Client: The target is a predicted transcriptional regulator of pyridoxine metabolism from Bacillales.

Target sequence: MEIIPKLDDRLNEPLYLQLYAYFKREIELAGLPEQTRLPSIRYLADQLALSKTTVQMAYQQLLAEGYLESRPRSGYFVAKWITRS

Starting minibinder: MTREERLEEIYREGEELAKTLVEENKKNLPKVLPEIAGALRRAIAAGSIAATVAFKALYVTFAKLAKEELARQNQ

Consultant: All structures and binding effects here are computed, not measured.

Client: E35R in the binder would impair recognition of the target. True?

Consultant: True, predicted recognition is impaired. Glu35, on the binder's second helix, only grazes the target's Thr53 and Met57, yet with arginine there is no reliable binding pose. The charge reversal may matter, but such light contacts don't explain the loss.

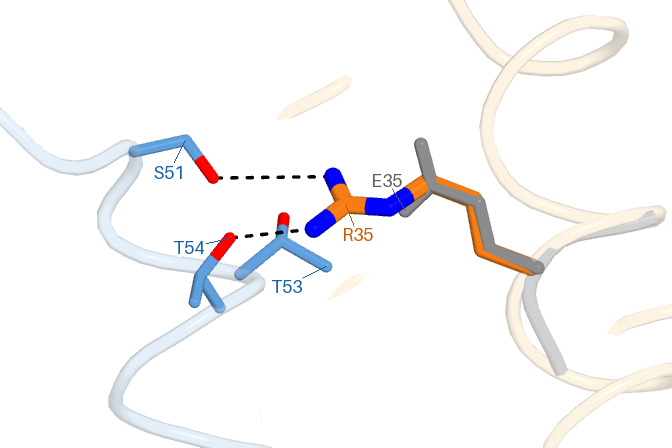
E35R near target Ser51, Thr53 and Thr54, with the old side chain gray, the new one orange and target residues blue. Each close-up shows one of several predicted models, with close polar atoms joined by dashes; the text follows the consensus of the predictions, so the two can differ.

Client: What is the expected binding outcome of R42E+A51Q?

Consultant: Probably greatly diminished binding. In the parent sequence, Arg42 rests against target Pro14, and Ala51 against target Gln61 and Glu65. The mutant has no dependable placement. Reversing a charge or crowding the alanine's space could each be responsible.

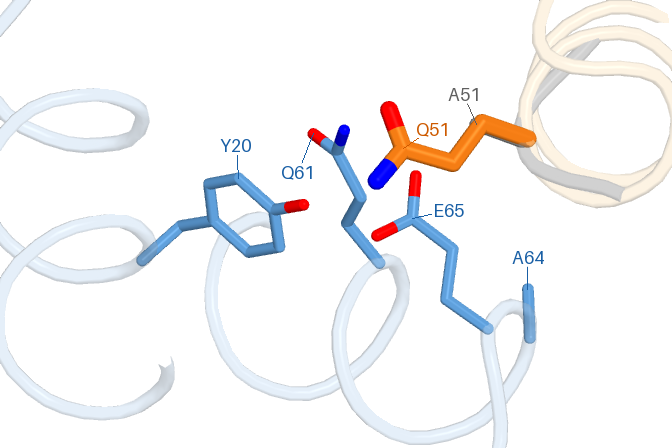
A51Q laid onto the parent's pose, with target Tyr20, Gln61, Ala64 and Glu65.

Client: Would swapping the parent sequence for the R42H mutant improve our hit?

Consultant: No, it's a lateral change in predicted binding. Histidine touches target Leu17 instead of Pro14, while binder Ala51 loses contact with target Glu65. The exchange appears roughly even, and the parent stays.

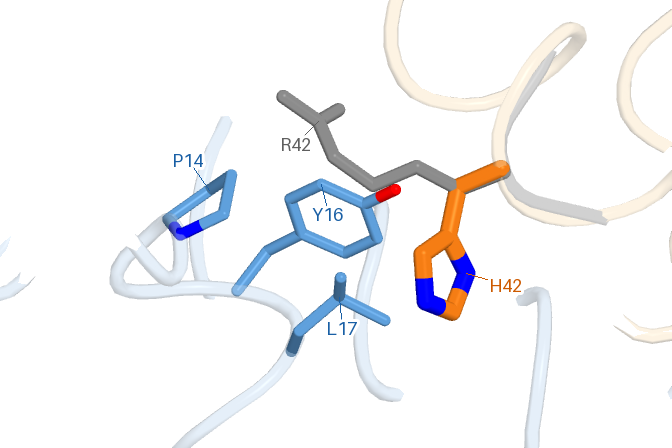
R42H with target Pro14, Tyr16 and Leu17.

Client: L17F would impair recognition. True?

Consultant: Not true; predicted recognition stays steady. The binder's Leu17, on its first helix, lies against target Gln56 and Gln60. Phenylalanine keeps both, reaches Leu63 and Tyr76, and adds a backbone hydrogen bond to Gln56. Binder Arg6 and Ala54 also gain contacts, but Glu24 loses its hydrogen bond to target Gln56, and Ala51 its contact with target Glu65. Gains and losses may cancel, and the mutation isn't kept.

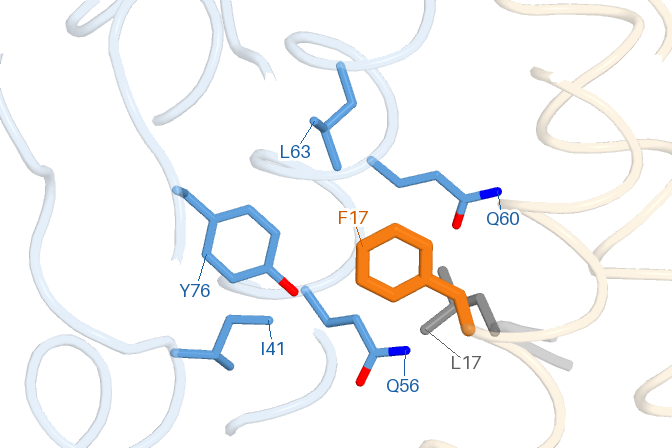
L17F with target Ile41, Gln56, Gln60, Leu63 and Tyr76.

Client: What should we expect from R42M?

Consultant: Probably diminished binding. The parent's Arg42 touches target Pro14, whereas the mutant's pose is uncertain. Since histidine is tolerated, this position may prefer a side chain with some polar character.

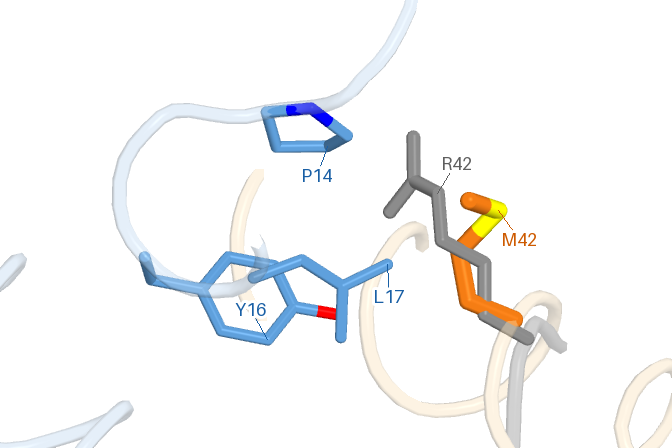
R42M with target Pro14, Tyr16 and Leu17.

Client: Would the I10F mutant improve our hit?

Consultant: No, a large predicted setback. Ile10, on the binder's first helix, sits against target Ala64, and with phenylalanine no convincing complex emerges. The ring may be too bulky where the helices meet.

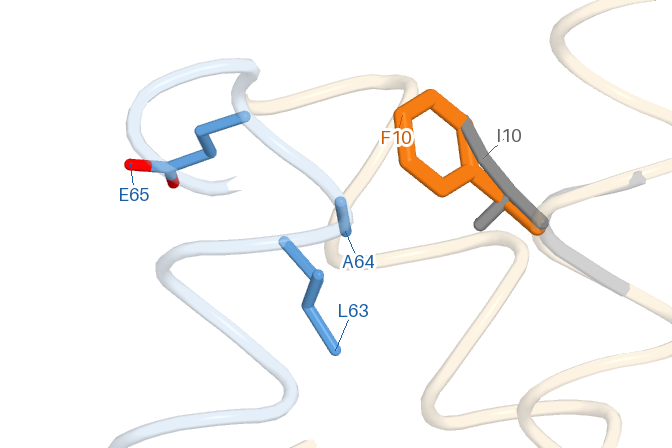
I10F laid onto the parent's pose, with target Leu63, Ala64 and Glu65.

Client: F55M would impair recognition. True?

Consultant: True, predicted recognition is severely impaired. Phe55, on the binder's third helix, presses against target Gln61, and methionine leaves the pose unresolved. A flexible chain probably cannot replace the ring's broad, rigid surface.

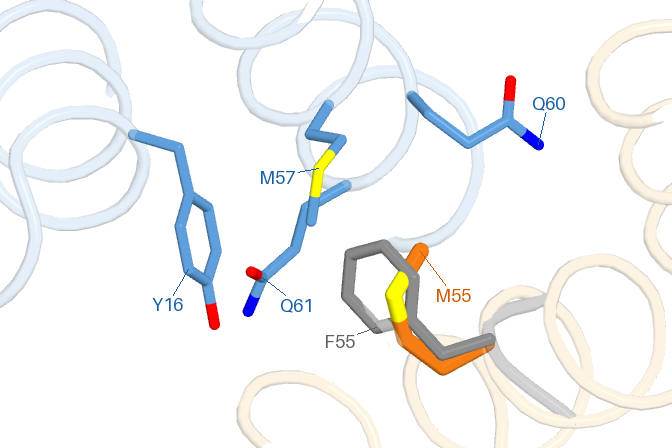
F55M laid onto the parent's pose, with target Tyr16, Met57, Gln60 and Gln61.

Client: What is the expected outcome of E13R?

Consultant: Probably much weaker binding. Glu13, on the binder's first helix, only brushes target Gln60, yet the mutant can't be placed reliably. Charge reversal is a possible cause, though that contact hardly accounts for so large a drop.

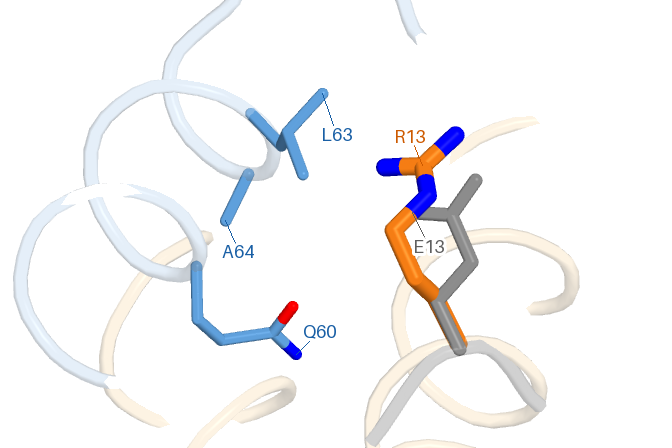
E13R with target Gln60, Leu63 and Ala64.

Client: Would switching to V53A improve our hit?

Consultant: Yes, a predicted improvement, and this mutant becomes the parent sequence. Neither valine nor alanine at this third-helix position keeps contact with the target. Alanine's greater helix propensity might help indirectly.

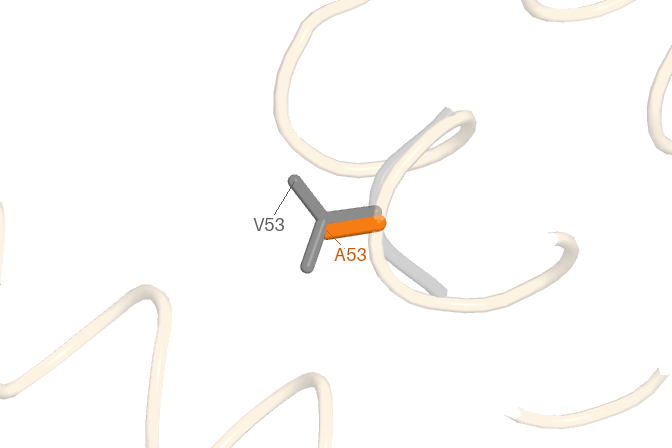
V53A, with no target residue close enough to draw.

Client: E9Q would impair recognition. True?

Consultant: Not true; modelled recognition holds steady, and the parent stays. This first-helix position makes no lasting target contact with either side chain, so its charge seems dispensable.

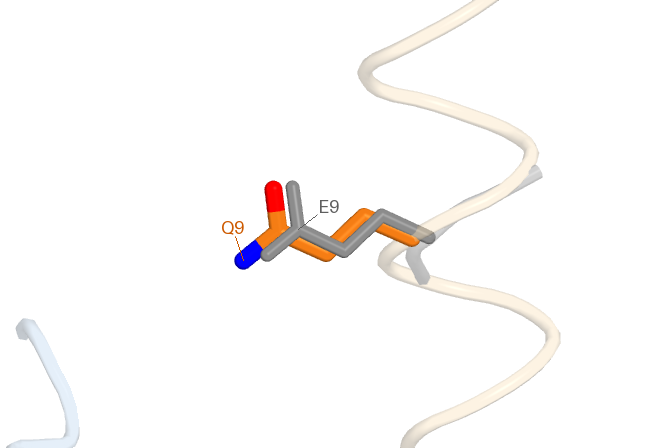
E9Q, with no target residue close enough to draw.

Client: What is G38N expected to do to binding?

Consultant: Probably diminish it sharply. Gly38, on the binder's second helix, has no consistent target contact, yet asparagine leaves no trustworthy pose. There may be no room for a side chain, but the contacts don't settle it.

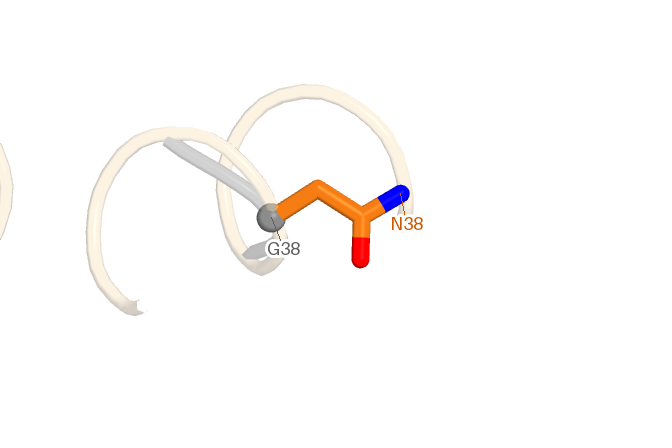
G38N laid onto the parent's pose, with no target residue close enough to draw.

Client: Would A50V improve on the parent sequence?

Consultant: No, a major predicted setback. Ala50, on the binder's third helix, nestles against target Ala64 and Glu65. With valine the binder finds no clear seat, suggesting that a branched side chain is too large here.

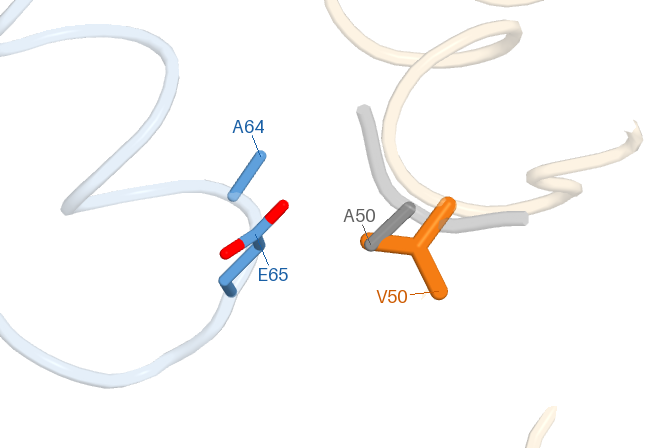
A50V with target Ala64 and Glu65.

Client: E24Y would impair recognition. True?

Consultant: True, and the predicted loss is large. Glu24, on the binder's first helix, forms a salt bridge with target Lys52 and a hydrogen bond to Gln56. The mutant has no reliable pose, plausibly because tyrosine is bulkier and lacks the charge to pair with lysine.

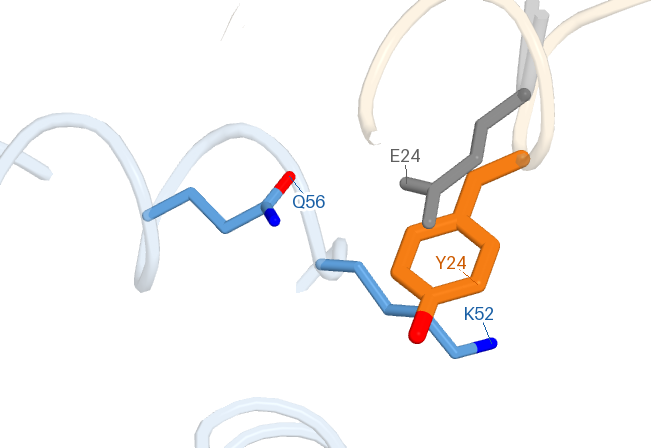
E24Y with target Lys52 and Gln56.

Client: What is the expected outcome of E24D+N25L?

Consultant: Probably far weaker binding, with no settled pose. Aspartate keeps Glu24's charge but may fall short of target Lys52 and Gln56. Leucine's side chain cannot make the hydrogen bond that Asn25, in a binder loop, forms with target Thr53. Either mutation, or both, could be to blame.

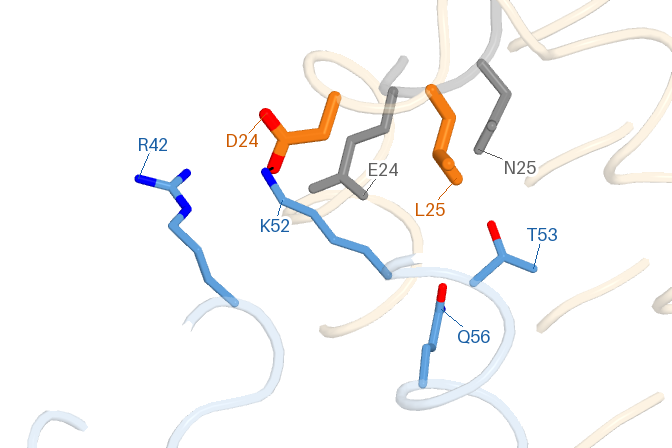
E24D+N25L with target Arg42, Lys52, Thr53 and Gln56.

Client: Would moving to R42H+I49E improve our hit?

Consultant: Yes, a large predicted improvement, and both mutations join V53A in the parent sequence. His42 again trades target Pro14 for Leu17, while position 49, on the binder's third helix, has no stable target contact before or after. R42H alone is neutral in the starting sequence, which hints at Glu49 or the combination, but no mutant isolates I49E.

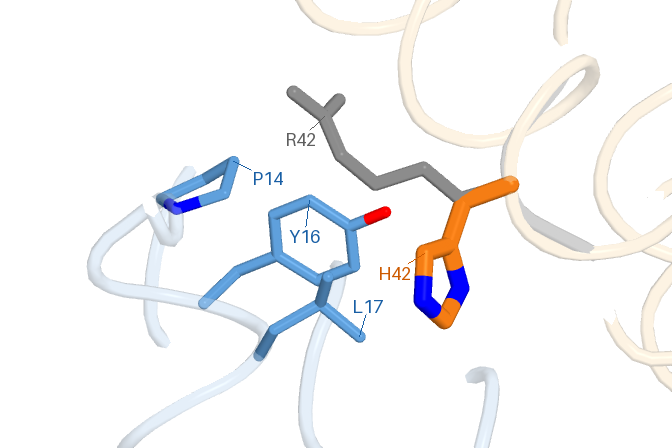
R42H with target Pro14, Tyr16 and Leu17.

Client: In this parent sequence, E9Q would impair recognition. True?

Consultant: Not true; predicted recognition is again about the same. Neither side chain engages the target consistently, and the binder keeps Glu9.

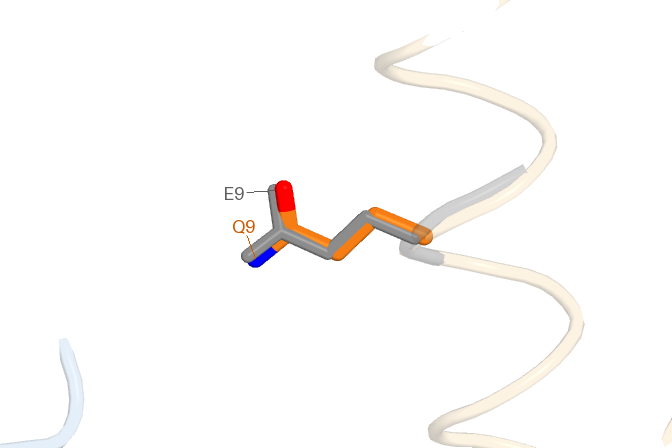
E9Q, with no target residue near enough to show.

Client: What should we expect from R6T+A51L?

Consultant: Probably greatly diminished binding. Binder Arg6 hydrogen-bonds to the backbone of target Leu63, and binder Ala51 touches target Gln61, but the mutant has no credible placement. Threonine may be too short, or leucine too large. Both mutants that enlarge Ala51 fare badly, though each carries a second mutation.

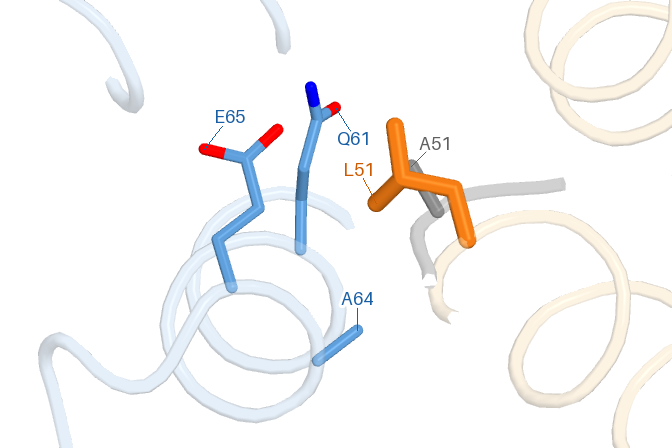
A51L with target Gln61, Ala64 and Glu65.

Client: Would the P30L mutant improve our hit?

Consultant: Yes, a predicted improvement, so it becomes the parent sequence. Position 30, on the binder's second helix, makes no persistent target contact with either residue. Replacing proline may steady that helix, an inference the contacts can't confirm.

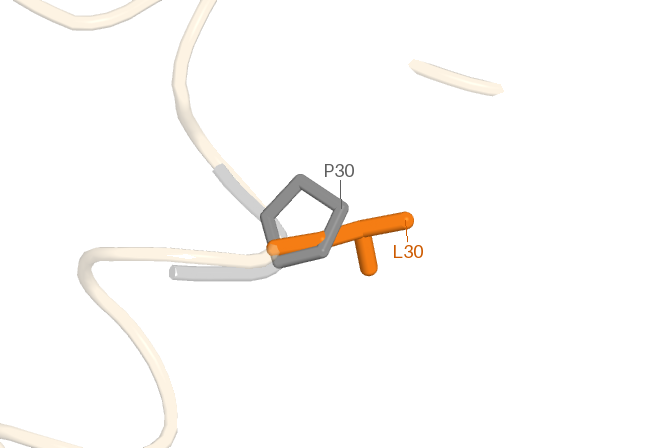
P30L, with no target residue near enough to show.

Client: R6Y would impair recognition. True?

Consultant: Not true; predicted recognition stays level, and the parent is retained. Tyrosine keeps arginine's hydrogen bond to the backbone of target Leu63 and adds one to that of Ala64, while binder Ala50 loses contact with target Glu65. Reaching the backbone with a donor may matter more than charge.

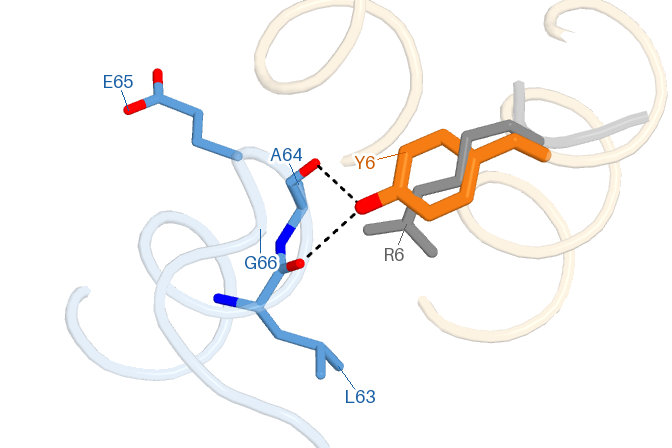
R6Y with target Leu63, Ala64, Glu65 and Gly66.

Client: Which design comes out best overall?

Consultant: The one carrying P30L+R42H+I49E+V53A, whose predicted binding is far better than the starting design's.

Its sequence: MTREERLEEIYREGEELAKTLVEENKKNLLKVLPEIAGALRHAIAAGSEAATAAFKALYVTFAKLAKEELARQNQ

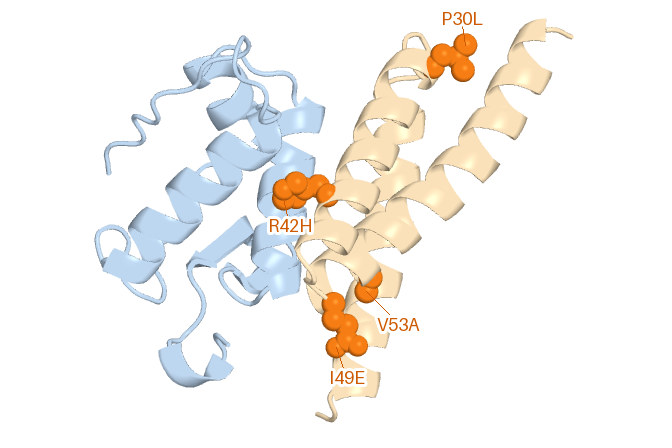
The whole final complex, with the target pale blue, the binder pale orange and side chains that differ from the start as orange spheres.

Client: So what does this target want from a binder?

Consultant: The predictions favor a close fit along the target's helix from Lys52 to Glu65. Nonpolar binder residues supply the packing: Ile10 on target Ala64, Leu17 on Gln56 and Gln60, Leu21 on Thr53 and Gln56, and the aromatic Phe55 on Tyr16, Met57 and Gln61. Small side chains suit binder position 50, and possibly 51. Alongside, binder Ala39 and His42 cover target Tyr16 and Leu17.

The favored polar contacts come from binder Glu24, which pairs with target Lys52 and Gln56, and from a long donor at position 6, arginine or tyrosine, which reaches the backbone of target Leu63. Binder Asn25 and Ser48 hydrogen-bond to target Thr53 and Glu65, respectively.

In the binder, the predictions disfavor extra bulk at 10, 38 and 50, arginine at 13 and 35, methionine at 42 and 55, and tyrosine at 24. They favor preserving the main contacts and looking beyond them, since every improved mutant includes a change at a position without steady target contact.